# Fitting a nanobody to a helical surface of a Spo0A domain protein

The site poses a problem of mixed chemistry: hydrophobic side chains lie among charged and polar groups on helices and loops, and a binder must cover the former without stranding the latter. The target is a sporulation initiation factor Spo0A C-terminal domain-containing protein from Fournierella sp., and the binder is a nanobody. All structures and binding effects here are computed, not measured.

Target sequence: MNIEREIFEELNRLGVPANLRGRDYIETAIELLMNVPGMGQQITRKLYPSVAKQYDTTPNRAERAIRHAVEVSWERGDPDTLRAYFGHTVRPTIKPTNSEYLCMVARRLAMRIDEGEG

Starting nanobody: QVQLQESGGGLVQPGGSLRLSCAASGRISSVALMGWFRQAPGKGREFVASIISLIGLTDYTDSVKGRFTISRDNAKNTMYLQMNNLKPEDTATYYCARGVGGYLGLRGGVPSHWGQGTQVTVSS

Predicted structure:
């Protein structure tokens, strides 16, 4: 199983265009969240700085690029996929925060990989 | 996909040292969770050490802390395990692995890629 491919495919289903700068940032963020215990409690202090280090940018720019990609995903993503990740209580006009989006996707991918499904 | 190949195993006396290498056939992200597992005959594979090089995060199973050091050279696309003060109970086949962690990291996850393994034997 290739974790980068799994993240890539799932972000396609969620409607994050492959050519956004935030796309690369989200891929890295999700992989870090899947691999680092407690990172979900340290988004601003550790996650954004780590993404920024990887891409030679700033934490604020990383946050803004991710926020834009999340907005695009929320507006354009497959409704069934969005529902599977964010549940029936998520209204179409209430976009998840970066933290909510990233952590839920990371958690669901980690669970799917644990189950041995490709 | 990326293939992993271990080297550096061998026969060594107790108290000796070995350095294992894990070469990857393609580029592996600096945020990838990489690690070493080992398997003694008749036992399951057990976690030894892990690293995420971008943030310098390492983890070790208790029995090897202070004796083993994991590192990664991203330019050479190679991961290392320096094993010092080796003991007979370290005898095993050692595998490098690319982790697919659960939300709790490599200890809670299942590696997605394995090397072929390299034998380490510690005996008089």
């Amino acid at each position: 199983m290739n974790i980068e491919r799994e993240i890539f495919e799932e972000l396609n289903r969620l409607g994050v265009p492959a050519n956004l700068r935030g796309r690369d940032y989200i891929e890295t963020a999700i992989e870090l969240l899947m691999n680092v215990p407690g990172m979900g409690q340290q988004i601003t202090r550790k996650l954004y700085p780590s993404v920024a280090k990887q891409y030679d940018t700033t934490p604020n720019r990383a946050e803004r690029a991710i926020r834009h990609a999340v907005e695009v995903s929320w507006e354009r993503g497959d409704p069934d996929t969005l529902r599977a990740y964010f549940g029936h209580t998520v209204r179409p006009t209430i976009k998840p925060t970066n933290s909510e989006y990233l952590c839920m996707v990371a958690r669901r991918l980690a669970m799917r990989i644990d189950e041995g499904e490709g | 996909q990326v293939q992993l190949q271990e080297s550096g195993g061998g026969l060594v006396q107790p108290g000796g040292s070995l350095r294992l290498s894990c070469a990857a056939s393609g580029r592996i992200s600096s945020v990838a969770l990489m690690g070493w597992f080992r398997q003694a005959p008749g036992k399951g594979r057990e976690f030894v050490a892990s690293i995420i090089s971008l943030i310098g995060l390492t983890d070790y199973t208790d029995s090897v802390k202070g004796r083993f050091t994991i590192s990664r050279d991203n330019a050479k696309n190679t991961m290392y395990l320096q094993m010092n003060n080796l003991k007979p109970e370290d005898t095993a086949t050692y595998y490098c692995a690319r982790g697919v962690g659960g939300y709790l990291g490599l200890r809670g996850g299942v590696p997605s890629h394995w090397g072929q393994g390299t034998q380490v034997t510690v005996s008089s």

Numbering is sequential along each chain, not by an antibody scheme. Initially, CDR1 residues V31 and L33 cover target E31, L32 and N35, while CDR2 meets target N35, V36, K53 and Q54. In CDR3, R98 pairs with target E4 and E31.

## V to G at position 100

With G replacing V in CDR3, predicted binding is far stronger. Valine rests against target I113, whereas glycine only grazes I3 and I113, and binder Y103 gains a backbone hydrogen bond to target D114. Removing the branched side chain may let the loop settle more favorably. This becomes the working design.

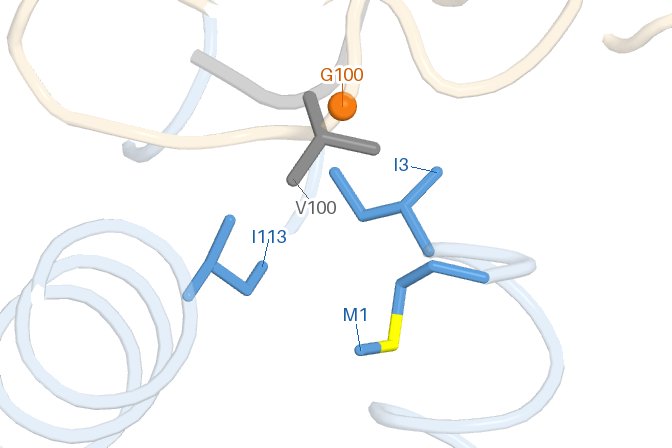
V to G at position 100, with the old side chain gray, the new residue orange and target M1, I3 and I113 blue. These views use one predicted model apiece and draw its polar contacts as dashes; only those that persist from model to model count as bonds in the text.

## G to M at position 100

Putting M at the same position lowers predicted affinity. Methionine lies against target M1 and I113, but binder Y103 loses its packing against target A110 and its hydrogen bond to D114. As with valine, a side chain here seems to cost contacts farther along the loop. Glycine stays.

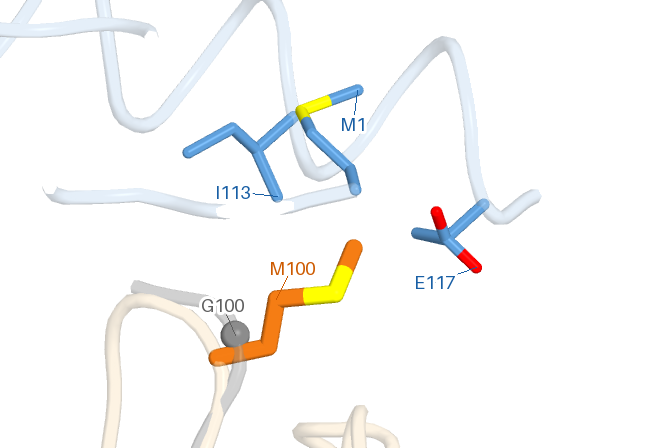
G to M at position 100, near target M1, I113 and E117.

## I to V at position 52, R to K at 98, G to A at 105, V to R at 110

Together these substitutions improve predicted binding. In CDR2, residue 52 moves from target N35 to the hydrophobic V36. In CDR3, K98 keeps the salt bridge to target E4, residue 105 still has no steady partner, and R110 adds a salt bridge to target D114.

Binder G100 and Y103 now form main-chain hydrogen bonds with the backbones of target I3 and M34, respectively. Y103 also leaves target A110 and D114 and settles against N35. No single substitution can take the credit, and all are carried forward.

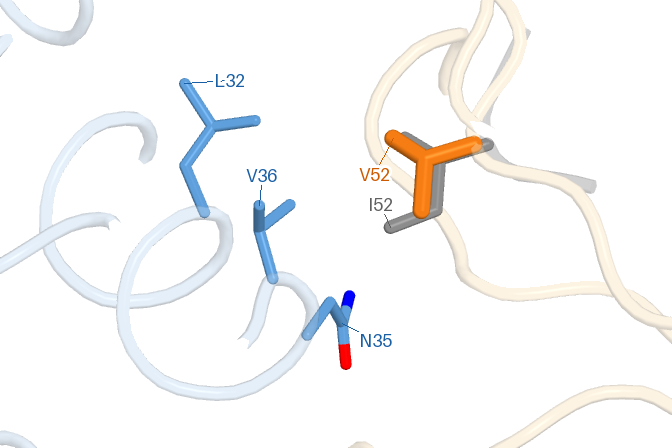
I to V at position 52, near target L32, N35 and V36.

## L to E at position 57, G to I at 100, R to V at 110

This design is inferior by the score. In CDR2, E57 retains contact with target V36 and adds a salt bridge to K46. However, CDR3 loses its backbone bonds to target I3 and M34, its packing against N35 and its salt bridge to D114. Those losses plausibly outweigh the new charge pair, and the substitutions are dropped.

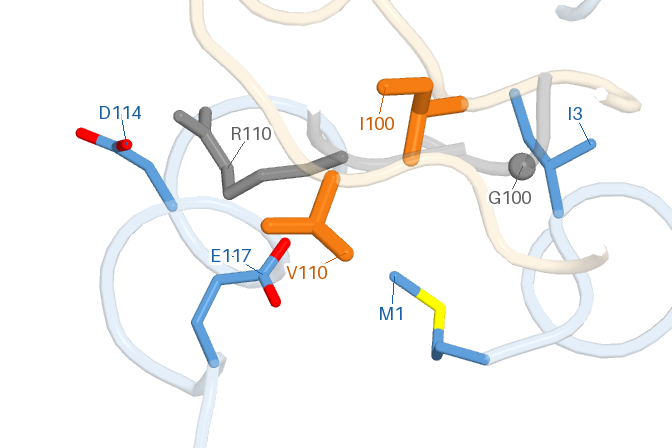
G to I at position 100 and R to V at 110, near target M1, I3, D114 and E117.

## I to F at position 55

Predicted binding is much weaker with F at this CDR2 position. Isoleucine sits against target V36, while the ring lies on M39 and S50 instead. Neighboring binder L54 loses its backbone bond to target K53 and its packing against Q54, suggesting that the bulk displaces the loop. Isoleucine stays.

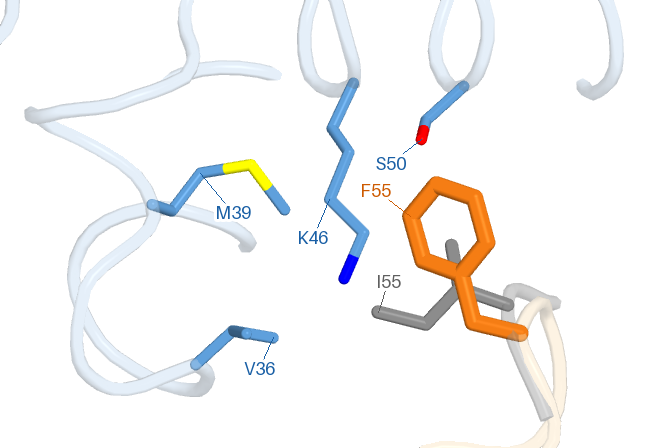
I to F at position 55, near target V36, M39, K46 and S50.

## S to A at position 30, P to A at 111, S to G at 112

The combination gives higher predicted affinity and becomes the working design. In CDR1, A30 gives up serine's hydrogen bond to target Q54. In CDR3, residue 111 still lacks a steady contact, and residue 112 still just brushes target M1. The contacts do not explain the gain.

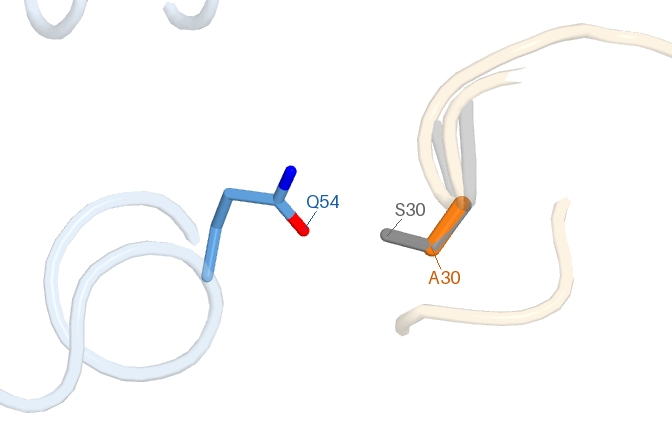
S to A at position 30, beside target Q54.

## S to P at position 29

P at this CDR1 position leaves predicted binding essentially unchanged. Serine skims target Q54, whereas proline leans on E4. Binder L54 trades target S50 for L32, and a backbone bond from binder G112 to target M1 replaces that from G100 to target I3. The exchanges may cancel out, and serine is kept.

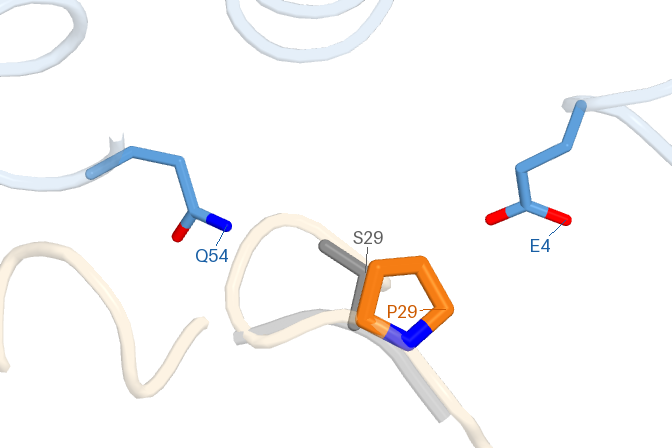
S to P at position 29, near target E4 and Q54.

## G to F at position 101

Introducing F here in CDR3 reduces predicted binding. Glycine lightly touches target I3, M34, A110 and I113, while phenylalanine presses against I113. The ring may be awkward where the loop runs so close to the target. It is not adopted.

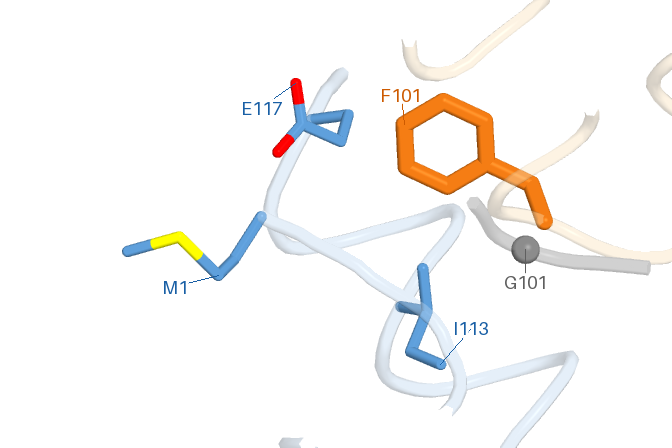
G to F at position 101, near target M1, I113 and E117.

## L to E at position 57, G to I at 100, R to V at 110, A to P at 111

By the score, this design is far inferior. Binder E57 again pairs with target K46. I100 contacts target M1 but lacks the backbone bond to I3, V110 cannot form the salt bridge to target D114, and P111 has no steady partner. The result fits a preference for glycine at 100 without isolating it. Nothing is carried forward.

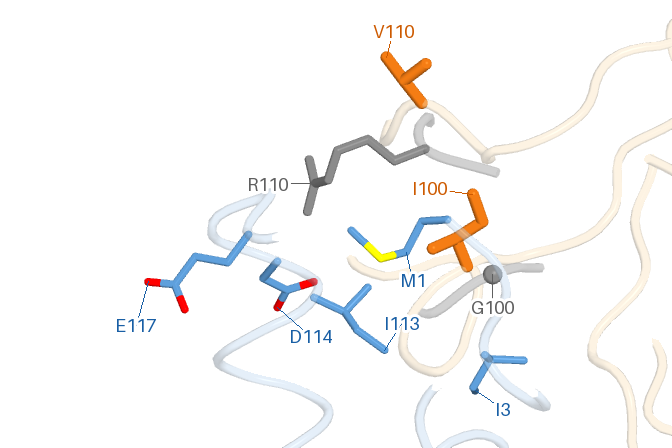
G to I at position 100 and R to V at 110, near target M1, I3, I113, D114 and E117.

## L to I at position 57

Predicted affinity is about the same with I in place of L. Both cover target V36, so this hydrophobic contact appears to tolerate either branching pattern. The working design keeps leucine.

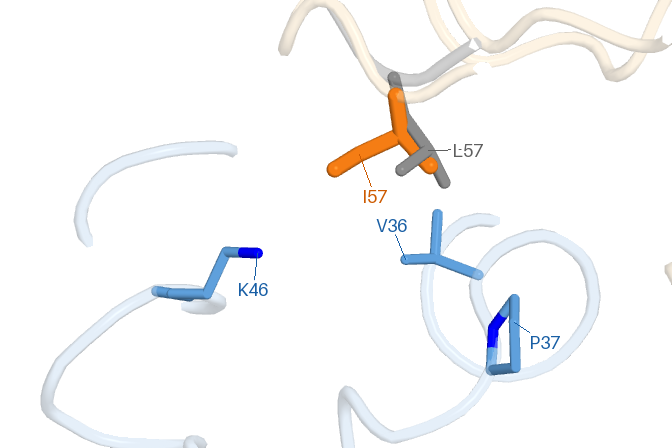
L to I at position 57, near target V36, P37 and K46.

## L to E at position 54, G to R at 102, R to Q at 110

These substitutions greatly reduce predicted binding. E54 loses leucine's packing along target S50, K53 and Q54 and its backbone bond to K53. R102 takes over the salt bridge to target D114 from position 110.

The nanobody shifts. Binder R27, S29 and I55 pick up target E4, E31 and S50, respectively, while V52 and I55 leave target V36 and K98 leaves target E4. The new contacts apparently cannot replace the earlier fit, and the design is set aside.

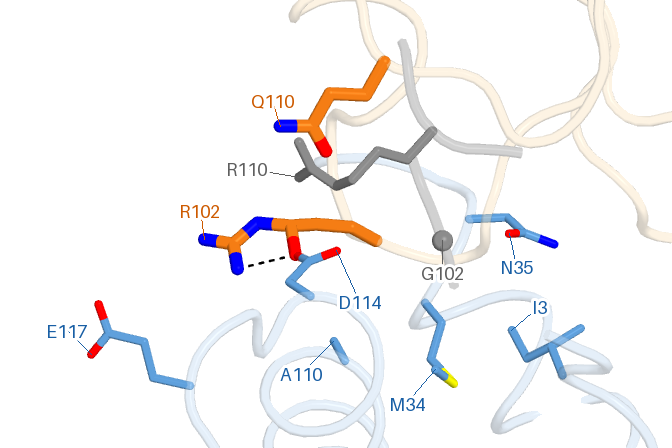
G to R at position 102 and R to Q at 110, near target I3, M34, N35 and D114.

## L to I at position 33, G to A at 101, Y to F at 103, G to L at 112

Predicted affinity is far lower for this set. Binder I33 still meets target N35, and F103 preserves tyrosine's contacts with target M34, N35 and P37. A101 and L112 gain packing against target I113 and N2, respectively. These contacts leave the drop unexplained, though replacing both glycines could strain CDR3. The working design stands.

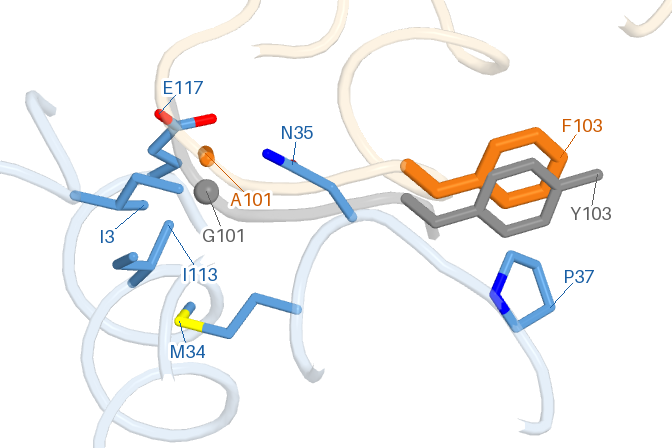
Y to F at position 103 and G to A at 101, near target M34, N35, P37 and I113.

## R to Q at position 110

With Q alone at 110, predicted binding is about unchanged. The salt bridge to target D114 disappears, and glutamine finds no steady partner. That charge pair therefore seems dispensable, which points toward other causes for the earlier losses in designs lacking R110. Arginine is retained.

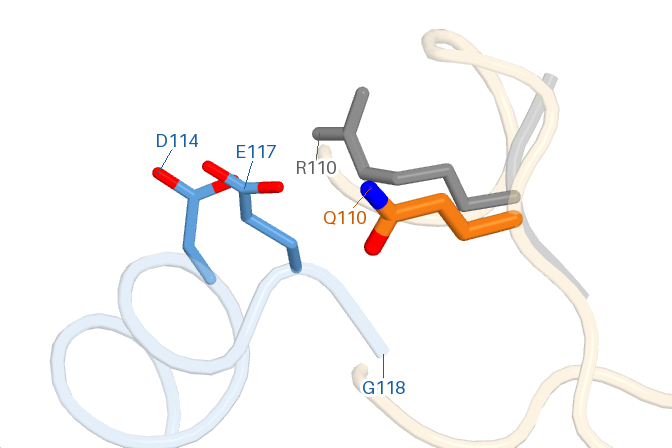
R to Q at position 110, near target D114, E117 and G118.

## L to A at position 54

Shortening L to A gives a design comparable by the score. Leucine's packing along target S50, K53 and Q54 and its backbone bond give way to a faint touch on Q54. Binder V31 now rests against target Q54 and may compensate. Lost L54 contacts alone thus seem unlikely to explain the F55 result. Leucine stays.

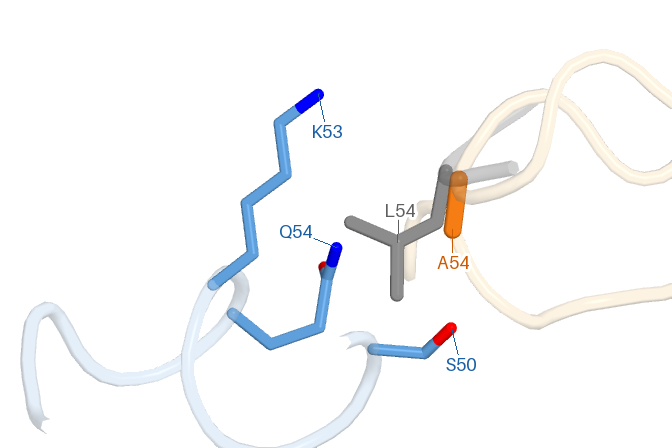
L to A at position 54, near target S50, K53 and Q54.

## V to Y at position 52, L to P at 54, I to V at 55, Y to E at 103

Predicted binding is far weaker with these substitutions, and none is kept. The original residues cover target V36, the helix around K53 and the stretch from M34 to P37. The new design cannot be placed reliably, so its contacts are unknown. Crowding by tyrosine, backbone restriction by proline or the added charge could each contribute.

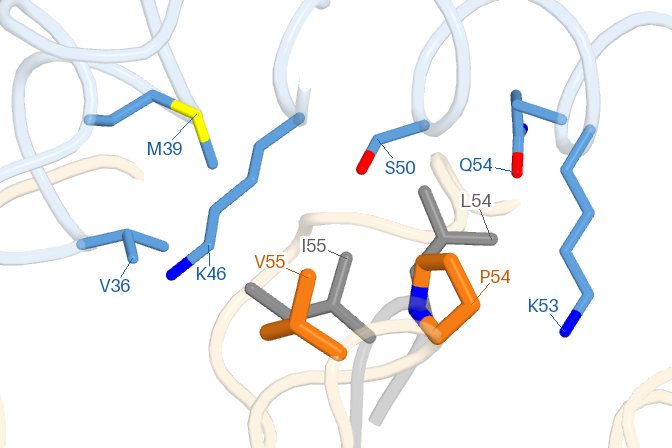
I to V at position 55 and L to P at 54, with target V36, S50, K53 and Q54.

## S to D at position 29, L to R at 33, Y to W at 103, A to V at 105

This combination has much lower predicted affinity and is discarded. In the working design, binder L33 and Y103 both lie against target N35. A charge and a larger ring might disrupt that fit, but the modelled complex is too uncertain to assign a cause.

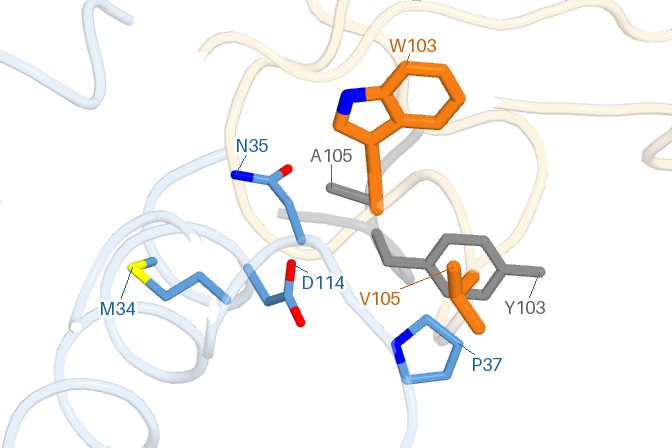
Y to W at position 103 and A to V at 105, with target M34, N35, P37 and D114.

## The resulting design and what the target wants

The best design overall is the working design, with A30, V52, K98, G100, A105, R110, A111 and G112. Its predicted binding is far stronger than that of the starting nanobody, and its interface is modelled with confidence.

Final nanobody: QVQLQESGGGLVQPGGSLRLSCAASGRISAVALMGWFRQAPGKGREFVASIVSLIGLTDYTDSVKGRFTISRDNAKNTMYLQMNNLKPEDTATYYCAKGGGGYLALRGGRAGHWGQGTQVTVSS

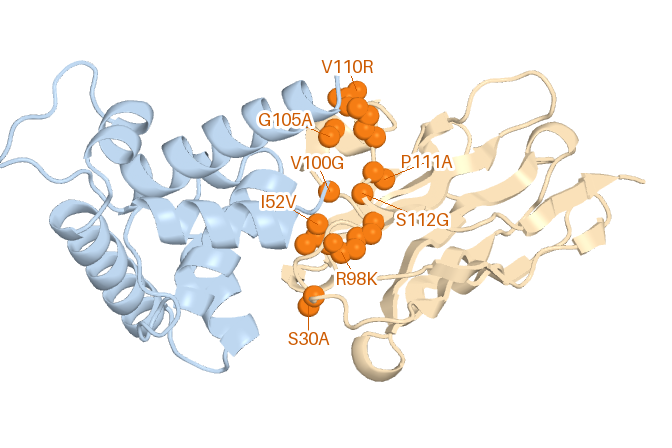
The final complex, with the target pale blue, the binder pale orange and side chains that differ from the start as orange spheres.

The predictions favor a CDR3 whose backbone can approach the target. Glycine at 100 has the clearest support, and glycine is preferred to phenylalanine at 101. Binder G100 and Y103 bond to the main chain of target I3 and M34, with Y103 also covering target N35 and P37. A positive side chain at 98 pairs with target E4, although its contribution is not isolated, while the charge at 110 appears optional.

In the other loops, the favored design uses aliphatic side chains: V31 against target T28, E31 and L32, L33 against target N35, and V52, I55 and L57 around target V36. Binder position 57 tolerates isoleucine, and 54 tolerates alanine. The predictions argue against an aromatic ring at 55, bulk at 100 or 101, and new salt bridges that come at the expense of the backbone bonds or the packing around target V36.